# Substitutions in a minibinder against a PepSY domain-containing protein

The starting design was an 88-residue minibinder that laid its first two helices against a PepSY domain-containing protein from Hyphomicrobiales. All structures and binding effects here were predicted, and experiments might show something different.

Target sequence: MEGTMRIFRLAVLLPLAPVFVSPASAQATAADIVAAHIRSQGYPCDAPQAAKRDSRASRPDEQVWVLTCANARYRVRLVPDMAAAVEQIH

Starting design: MSREEIIEKLTEKLELLENIMKWSGNMSEKQYHDLFIASAKSVRKLLPGSEETERVVEELAKSGLSAKEKHMALKKYSKEVRERLKRQ

A model of the two together, with the target as the first chain:
């Protein structure tokens, strides 16, 4: 008898892992991603703190984010077929 | 953070990643690596205390996959979590 000893199922099971109410700032969750992107274009961002999508300026194919870093604040526009348009605003 | 709020933030994250990939053209291995690292930090903040998330991130980081493959796998995982949360 060949039991499927697939330990990967990790019989650990997510048994009842509670749905945690997280205290994390909603604006901080995207900041790491936006920061990584503008750093690849040479813009320094120390300790990304927040990134807020500017929904008035954004379109599905052209998002605008305001990124706050410890050293600077940036307005970042993801432009089709181009490097992101980055403007330091503080 | 409520379940609905987590779903909303996962959606924002996924849309942001799609925009970066579409408009950055052919990203380098370093760019994919940096995005993988940032994406991992983001999902861990959205799902604090998730042992599943920590295991997935660790397994991808240790894998022999390319940086692009790691990024894409983590994106797929994020989509799957969002879908699970929508269904309960």
């Amino acid at each position: 008898m060949e039991g499927t000893m697939r330990i990967f199922r990790l019989a650990v099971l997510l048994p009842l892992a509670p749905v945690f109410v997280s205290p994390a700032s909603a604006q901080a969750t995207a900041a790491d991603i936006v920061a990584a992107h503008i750093r690849s274009q040479g813009y320094p961002c120390d300790a990304p703190q927040a990134a807020k999508r500017d929904s008035r300026a954004s379109r599905p194919d052209e998002q605008v984010w305001v990124l706050t870093c410890a050293n600077a604040r940036y307005r970042v526009r993801l432009v089709p077929d181009m490097a992101a348009a980055v403007e330091q605003i503080h | 953070m409520s379940r609905e709020e987590i779903i909303e933030k996962l959606t924002e994250k996924l849309e942001l990643l799609e925009n970066i990939m579409k408009w950055s053209g052919n990203m380098s291995e370093k760019q994919y690596h940096d995005l993988f690292i940032a994406s991992a930090k983001s999902v861990r903040k959205l799902l604090p205390g998730s042992e599943e998330t920590e295991r997935v991130v660790e397994e991808l980081a240790k894998s022999g996959l390319s940086a692009k493959e790691k990024h894409m796998a983590l994106k797929k995982y994020s989509k799957e979590v969002r879908e699970r949360l929508k269904r309960q």

On binder helix 1, Lys13, Leu16 and Leu17 gathered around the target's helical Ile33, while Asn19 and Trp23 reached target Gln63 and Val79. Helix 2 met target Thr29, Asp32 and Ile33. Each candidate was built on, and compared with, the best design so far, called the template.

## Leu46 to Ile

Changing Leu46 to Ile in binder helix 2 was expected to help greatly. Both side chains rested on target Thr29, but binder Lys45 now touched Thr29 too, and binder Lys9 gained a hydrogen bond to the target's Ala26 backbone. Branching nearer the backbone may have seated the helix better. This candidate became the template.

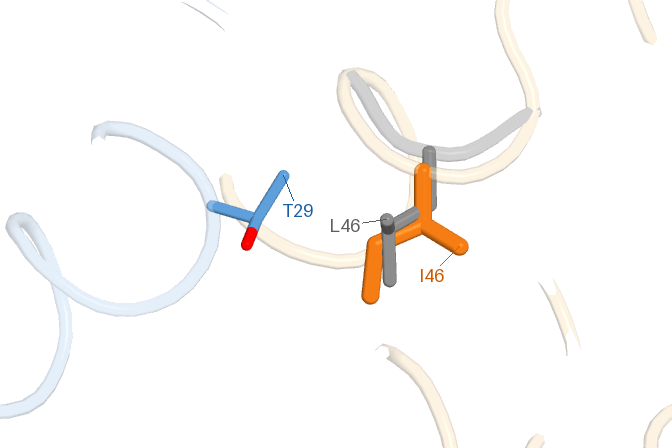
Leu46 to Ile beside target Thr29, with the old side chain gray, the new one orange and the target's residues blue. The close-ups each come from a single predicted structure, whose polar contacts are dashed; a bond that most other predictions lack is treated as absent in the text.

## Lys13 to Ile and Ser42 to Lys

Together, Lys13 to Ile in helix 1 and Ser42 to Lys in helix 2 were expected to hurt badly. Both original residues had touched target Ile33, and the serine had hydrogen-bonded to the target's Thr29 backbone. The candidate could not be placed reliably and was dropped. A long lysine may not have fitted the serine's niche, though the pairing obscured the cause.

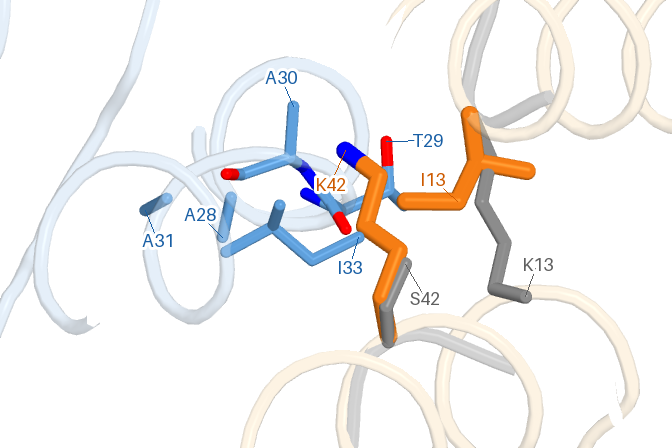
Lys13 to Ile and Ser42 to Lys, overlaid on the template's pose near target Thr29 and Ile33.

## Trp23 to Ala

Trimming Trp23 to Ala in helix 1 was expected to help. In the template, the indole had covered target His37, Leu78 and much of the following loop. Alanine gave up that packing, but backbone hydrogen bonds formed from binder Ala23 to target Met82 and from binder Lys22 to target Asp81. Removing bulk apparently let the main chains meet, and the substitution was carried forward.

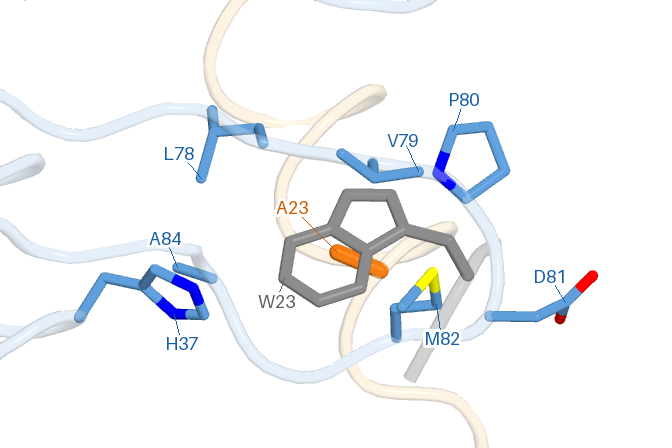
Trp23 to Ala among target His37, Leu78, Asp81 and Met82.

## Ala38 to Phe

Enlarging Ala38 to Phe in helix 2 was expected to hurt severely. The alanine's methyl group had sat against target Asp32 and Ile33, probably leaving no room for a ring. No dependable binding arrangement emerged, so alanine stayed.

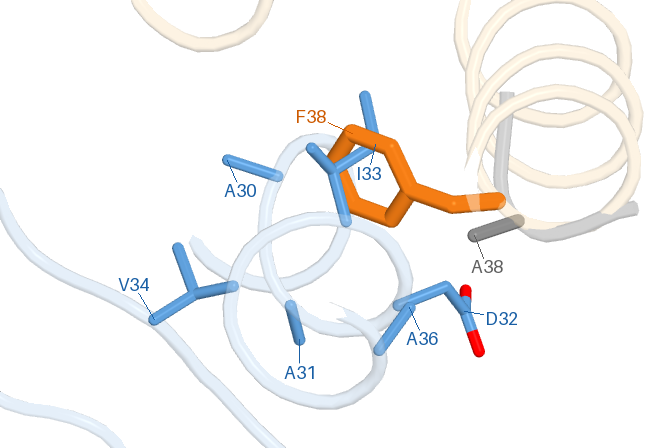
Ala38 to Phe, superimposed on the template's pose beside target Asp32 and Ile33.

## Lys9 to Leu and Asn19 to Ala

Two helix 1 substitutions, Lys9 to Leu and Asn19 to Ala, were jointly expected to help. Leu9 still touched target Ala26, without lysine's hydrogen bond, and Ala19 kept asparagine's contacts with target Gln63 and Leu78. Binder Glu15 gained a backbone hydrogen bond to target Gln63, binder Lys22 reached target Pro80, and binder Lys45 traded packing on target Ala28 for a hydrogen bond to its backbone.

Less polar side chains may have suited these spots, but neither substitution could be credited alone. Both entered the template.

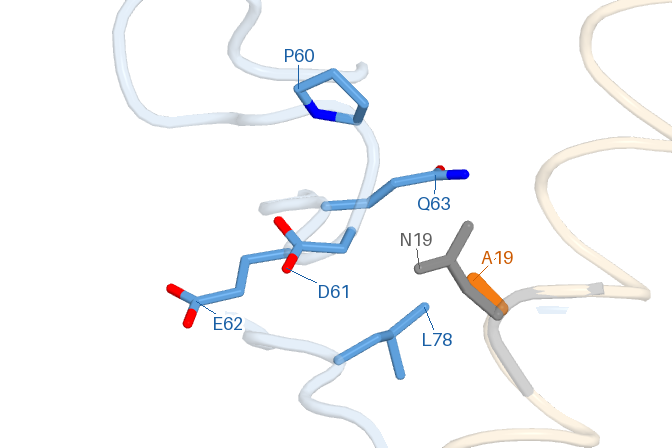
Asn19 to Ala near target Gln63 and Leu78.

## Lys22 to Arg and Ser42 to Lys

Pairing Lys22 to Arg in helix 1 with Ser42 to Lys in helix 2 was expected to hurt. The binder adopted a different pose, in which neither new residue held a consistent contact. Lys22's links to target Pro80 and Asp81 were gone, as were Ser42's to target Thr29 and Ile33. Either substitution could have been responsible, and neither was kept.

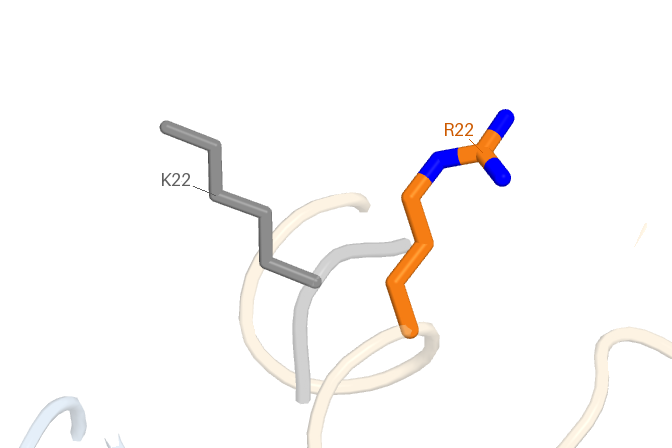
Lys22 to Arg, with the old binder overlaid on the new pose and no target residue near enough to draw.

## Ala23 to Ser

Little change was expected from Ala23 to Ser. Serine kept the main-chain bond to target Met82 and added hydrogen bonds to the backbones of target Val79 and Met82, while binder Lys22 slipped off target Pro80. That loss, or the cost of taking a hydroxyl out of water, may have offset the new bonds. The template retained alanine.

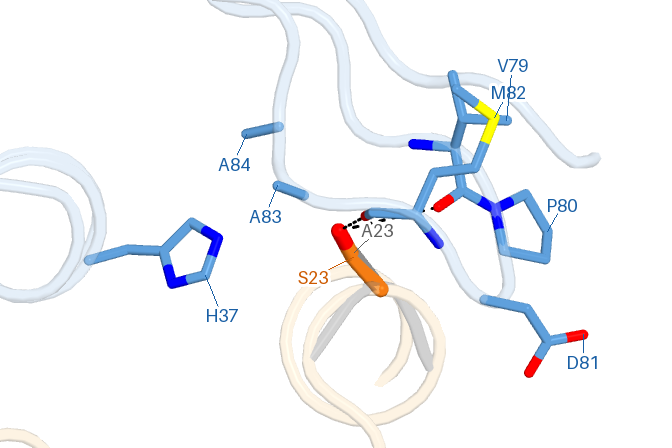
Ala23 to Ser beside target Val79, Pro80 and Met82.

## Lys22 to Leu

The candidate carrying Lys22 to Leu was set aside, as the substitution was expected to hurt considerably. Lysine had lain against target Pro80 with its backbone bonded to target Asp81, whereas leucine yielded no trustworthy complex. A flexible, positive side chain may have suited the neighborhood of that aspartate, although no salt bridge had been seen there.

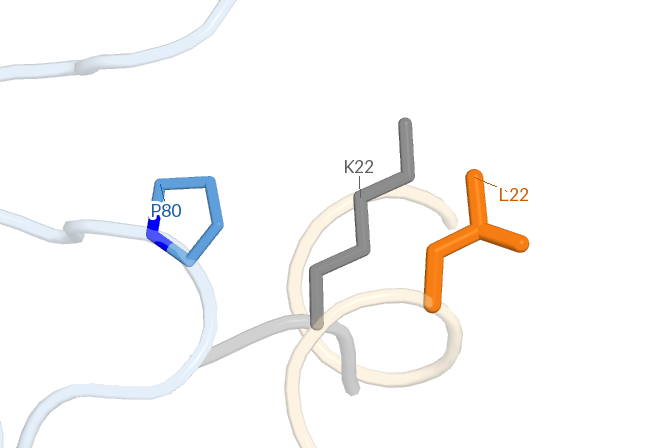
Lys22 to Leu, placed on the template's pose next to target Pro80.

## Leu17 to Lys

In helix 1, Leu17 to Lys was expected to hurt sharply. Leucine had pressed against target Ile33, but lysine found no lasting partner. The charge probably disrupted the hydrophobic cover around that isoleucine, and leucine was retained.

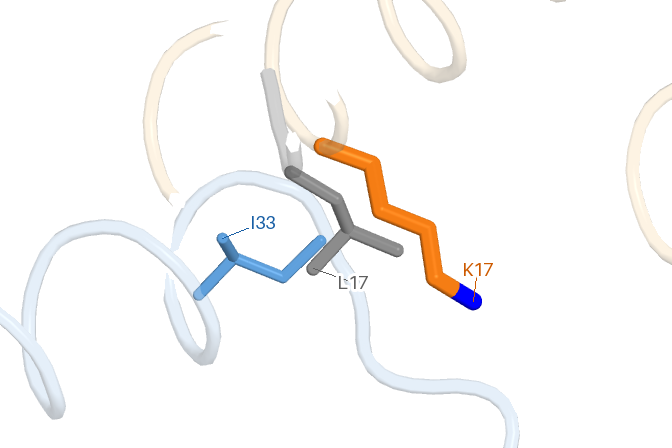
Leu17 to Lys near target Ile33.

## Ala19 to Phe

Ala19 to Phe was expected to hurt. The ring kept the contacts with target Gln63 and Leu78 and extended to target Asp61, Glu62 and Pro80. However, binder Glu15 lost its backbone bond to Gln63, and binder Ile20 left Leu78. The added bulk seemed to gain contacts at its neighbors' expense, and the template stood.

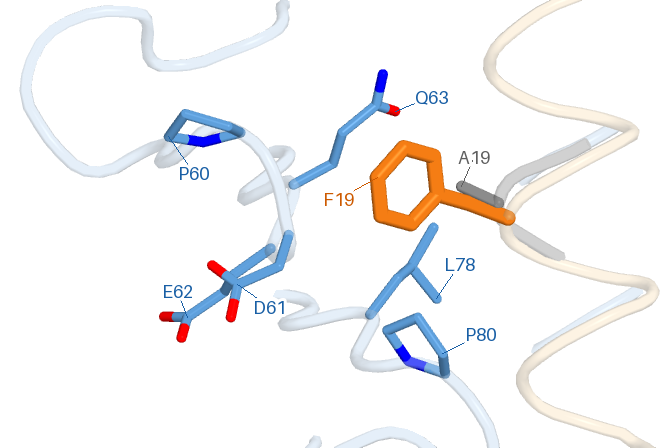
Ala19 to Phe among target Asp61, Glu62, Gln63, Leu78 and Pro80.

## Ile46 to Glu and Pro48 to Lys

Combining Ile46 to Glu with Pro48 to Lys, in the loop after helix 2, was expected to hurt greatly. The pose shifted: Glu46 only grazed target Val21 instead of resting on Thr29, and Lys48 brushed target Phe20, where proline had held no regular contact. Binder Ser42 and Lys45 lost their hydrogen bonds to the target backbone. A charge at a packing position or a loosened loop could have been the cause. Both substitutions were discarded.

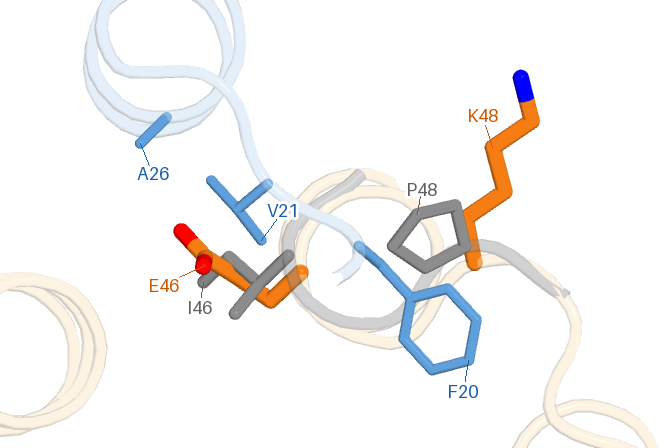
Ile46 to Glu and Pro48 to Lys near target Phe20 and Val21, with the old binder overlaid on the new pose.

## Glu5 to Lys

A charge reversal in helix 1, Glu5 to Lys, was expected to hurt substantially. Neither residue touched the target consistently, yet the binder moved and its Lys45 lost the hydrogen bond to target Ala28. The contacts at position 5 did not explain this result. Glutamate stayed.

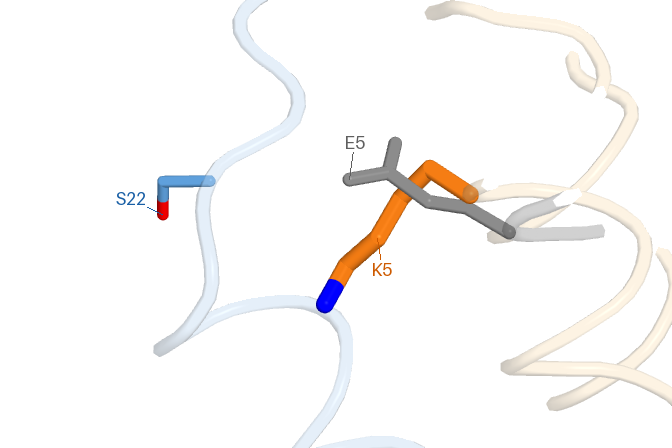
Glu5 to Lys with target Ser22.

## Ile46 to Arg

Changing Ile46 to Arg was expected to hurt badly. Isoleucine had leaned on target Thr29, while the arginine candidate had no reliable placement and was rejected. Alongside the leucine and glutamate variants, this suggested a preference for a compact, nonpolar side chain.

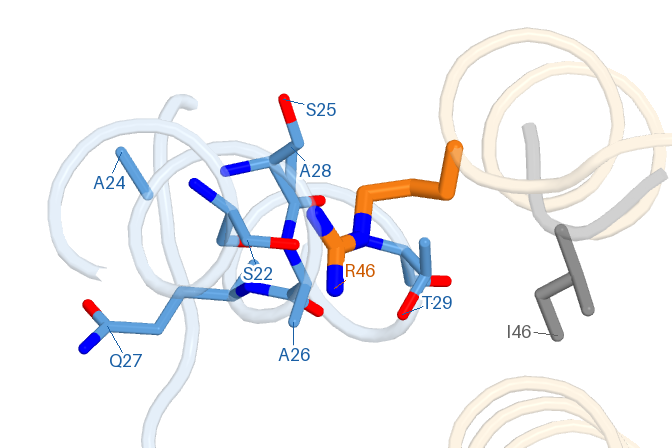
Ile46 to Arg, overlaid on the template's pose near target Ala26, Ala28 and Thr29.

## Lys22 to Phe

An aromatic substitution, Lys22 to Phe, was expected to hurt severely. Phenylalanine preserved the contact with target Pro80 and the backbone bond to target Asp81, though the pose shifted and binder Gln31 met target Ser40. These contacts did not account for the penalty. As with leucine, the missing charge may have mattered, and lysine remained.

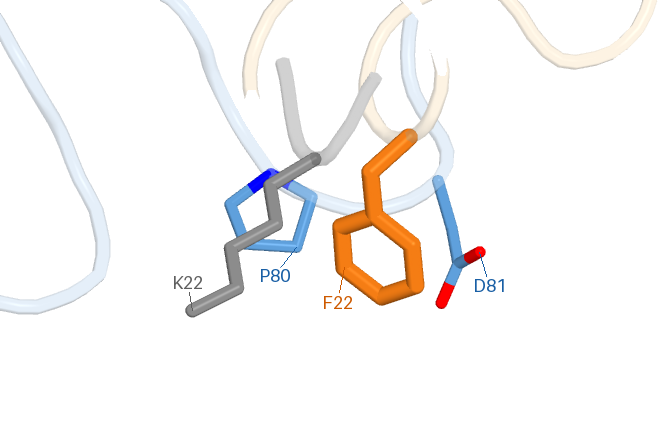
Lys22 to Phe beside target Pro80 and Asp81, with the old binder superimposed on the new pose.

## Lys13 to Ile

On its own, Lys13 to Ile was expected neither to help nor to hurt appreciably. Isoleucine touched target Ile33 as lysine had, although binder Leu9 lost target Ala26 and binder Ile20 lost Ile33. This tolerance pointed to Ser42 to Lys as the likelier problem in their earlier pairing, though the template had since changed. Lys13 was kept.

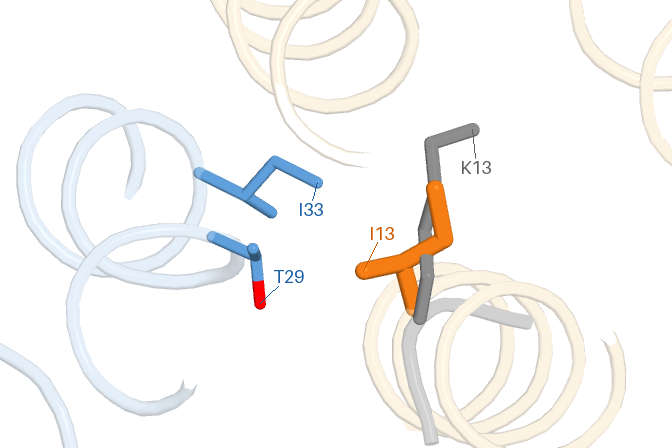
Lys13 to Ile near target Thr29 and Ile33.

## Leu16 to His

Leu16 to His, in helix 1, was expected to hurt greatly. Leucine had nestled among target Ile33, Val34 and Trp65, spanning a helix and a strand. A polar imidazole probably matched this hydrophobic patch poorly. No convincing complex was predicted, and the template was unchanged.

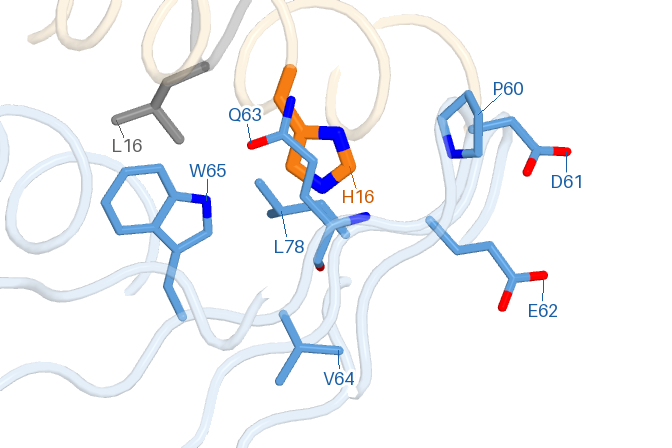
Leu16 to His, placed on the template's pose near target Gln63, Trp65 and Leu78.

## The final design and the target's preferences

The best design overall carried Lys9 to Leu, Asn19 to Ala, Trp23 to Ala and Leu46 to Ile. Together they were expected to help greatly relative to the start, and the interface was predicted with confidence.

Final design: MSREEIIELLTEKLELLEAIMKASGNMSEKQYHDLFIASAKSVRKILPGSEETERVVEELAKSGLSAKEKHMALKKYSKEVRERLKRQ

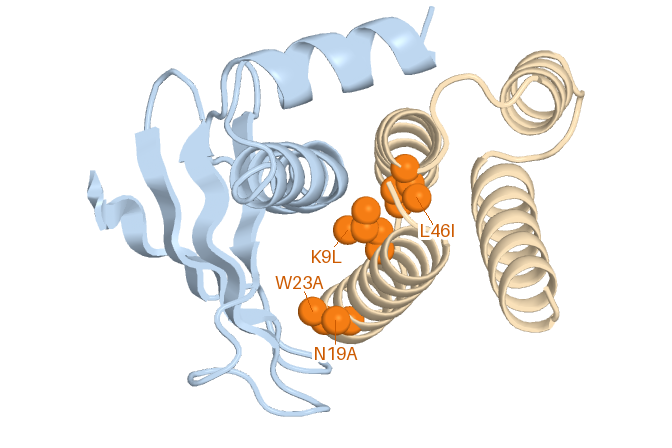
The final complex, with the target pale blue, the binder pale orange and side chains that differ from the start as orange spheres.

The predictions favored a hydrophobic center, with binder Leu16, Leu17 and Ile20 around target Ile33, and Leu16 extending to target Val34 and Trp65. On helix 2 they favored a small Ala38, a hydrogen-bonding Ser42 and a β-branched Ile46 against target Thr29. Binder Lys45 supplied a salt bridge to target Asp32, though it was never varied.

Toward the target's strands and its Val79 to Met82 loop, the predictions preferred small binder residues, alanine at 19 and alanine or serine at 23, apparently leaving room for backbone hydrogen bonds. Lysine fared best at 22, while 13 accepted lysine or isoleucine. They argued against aromatic bulk at 19, 23 and 38, polar or charged replacements at 16, 17 and 46, hydrophobic replacements at 22, charge reversal at 5 and, less certainly, lysine at 42.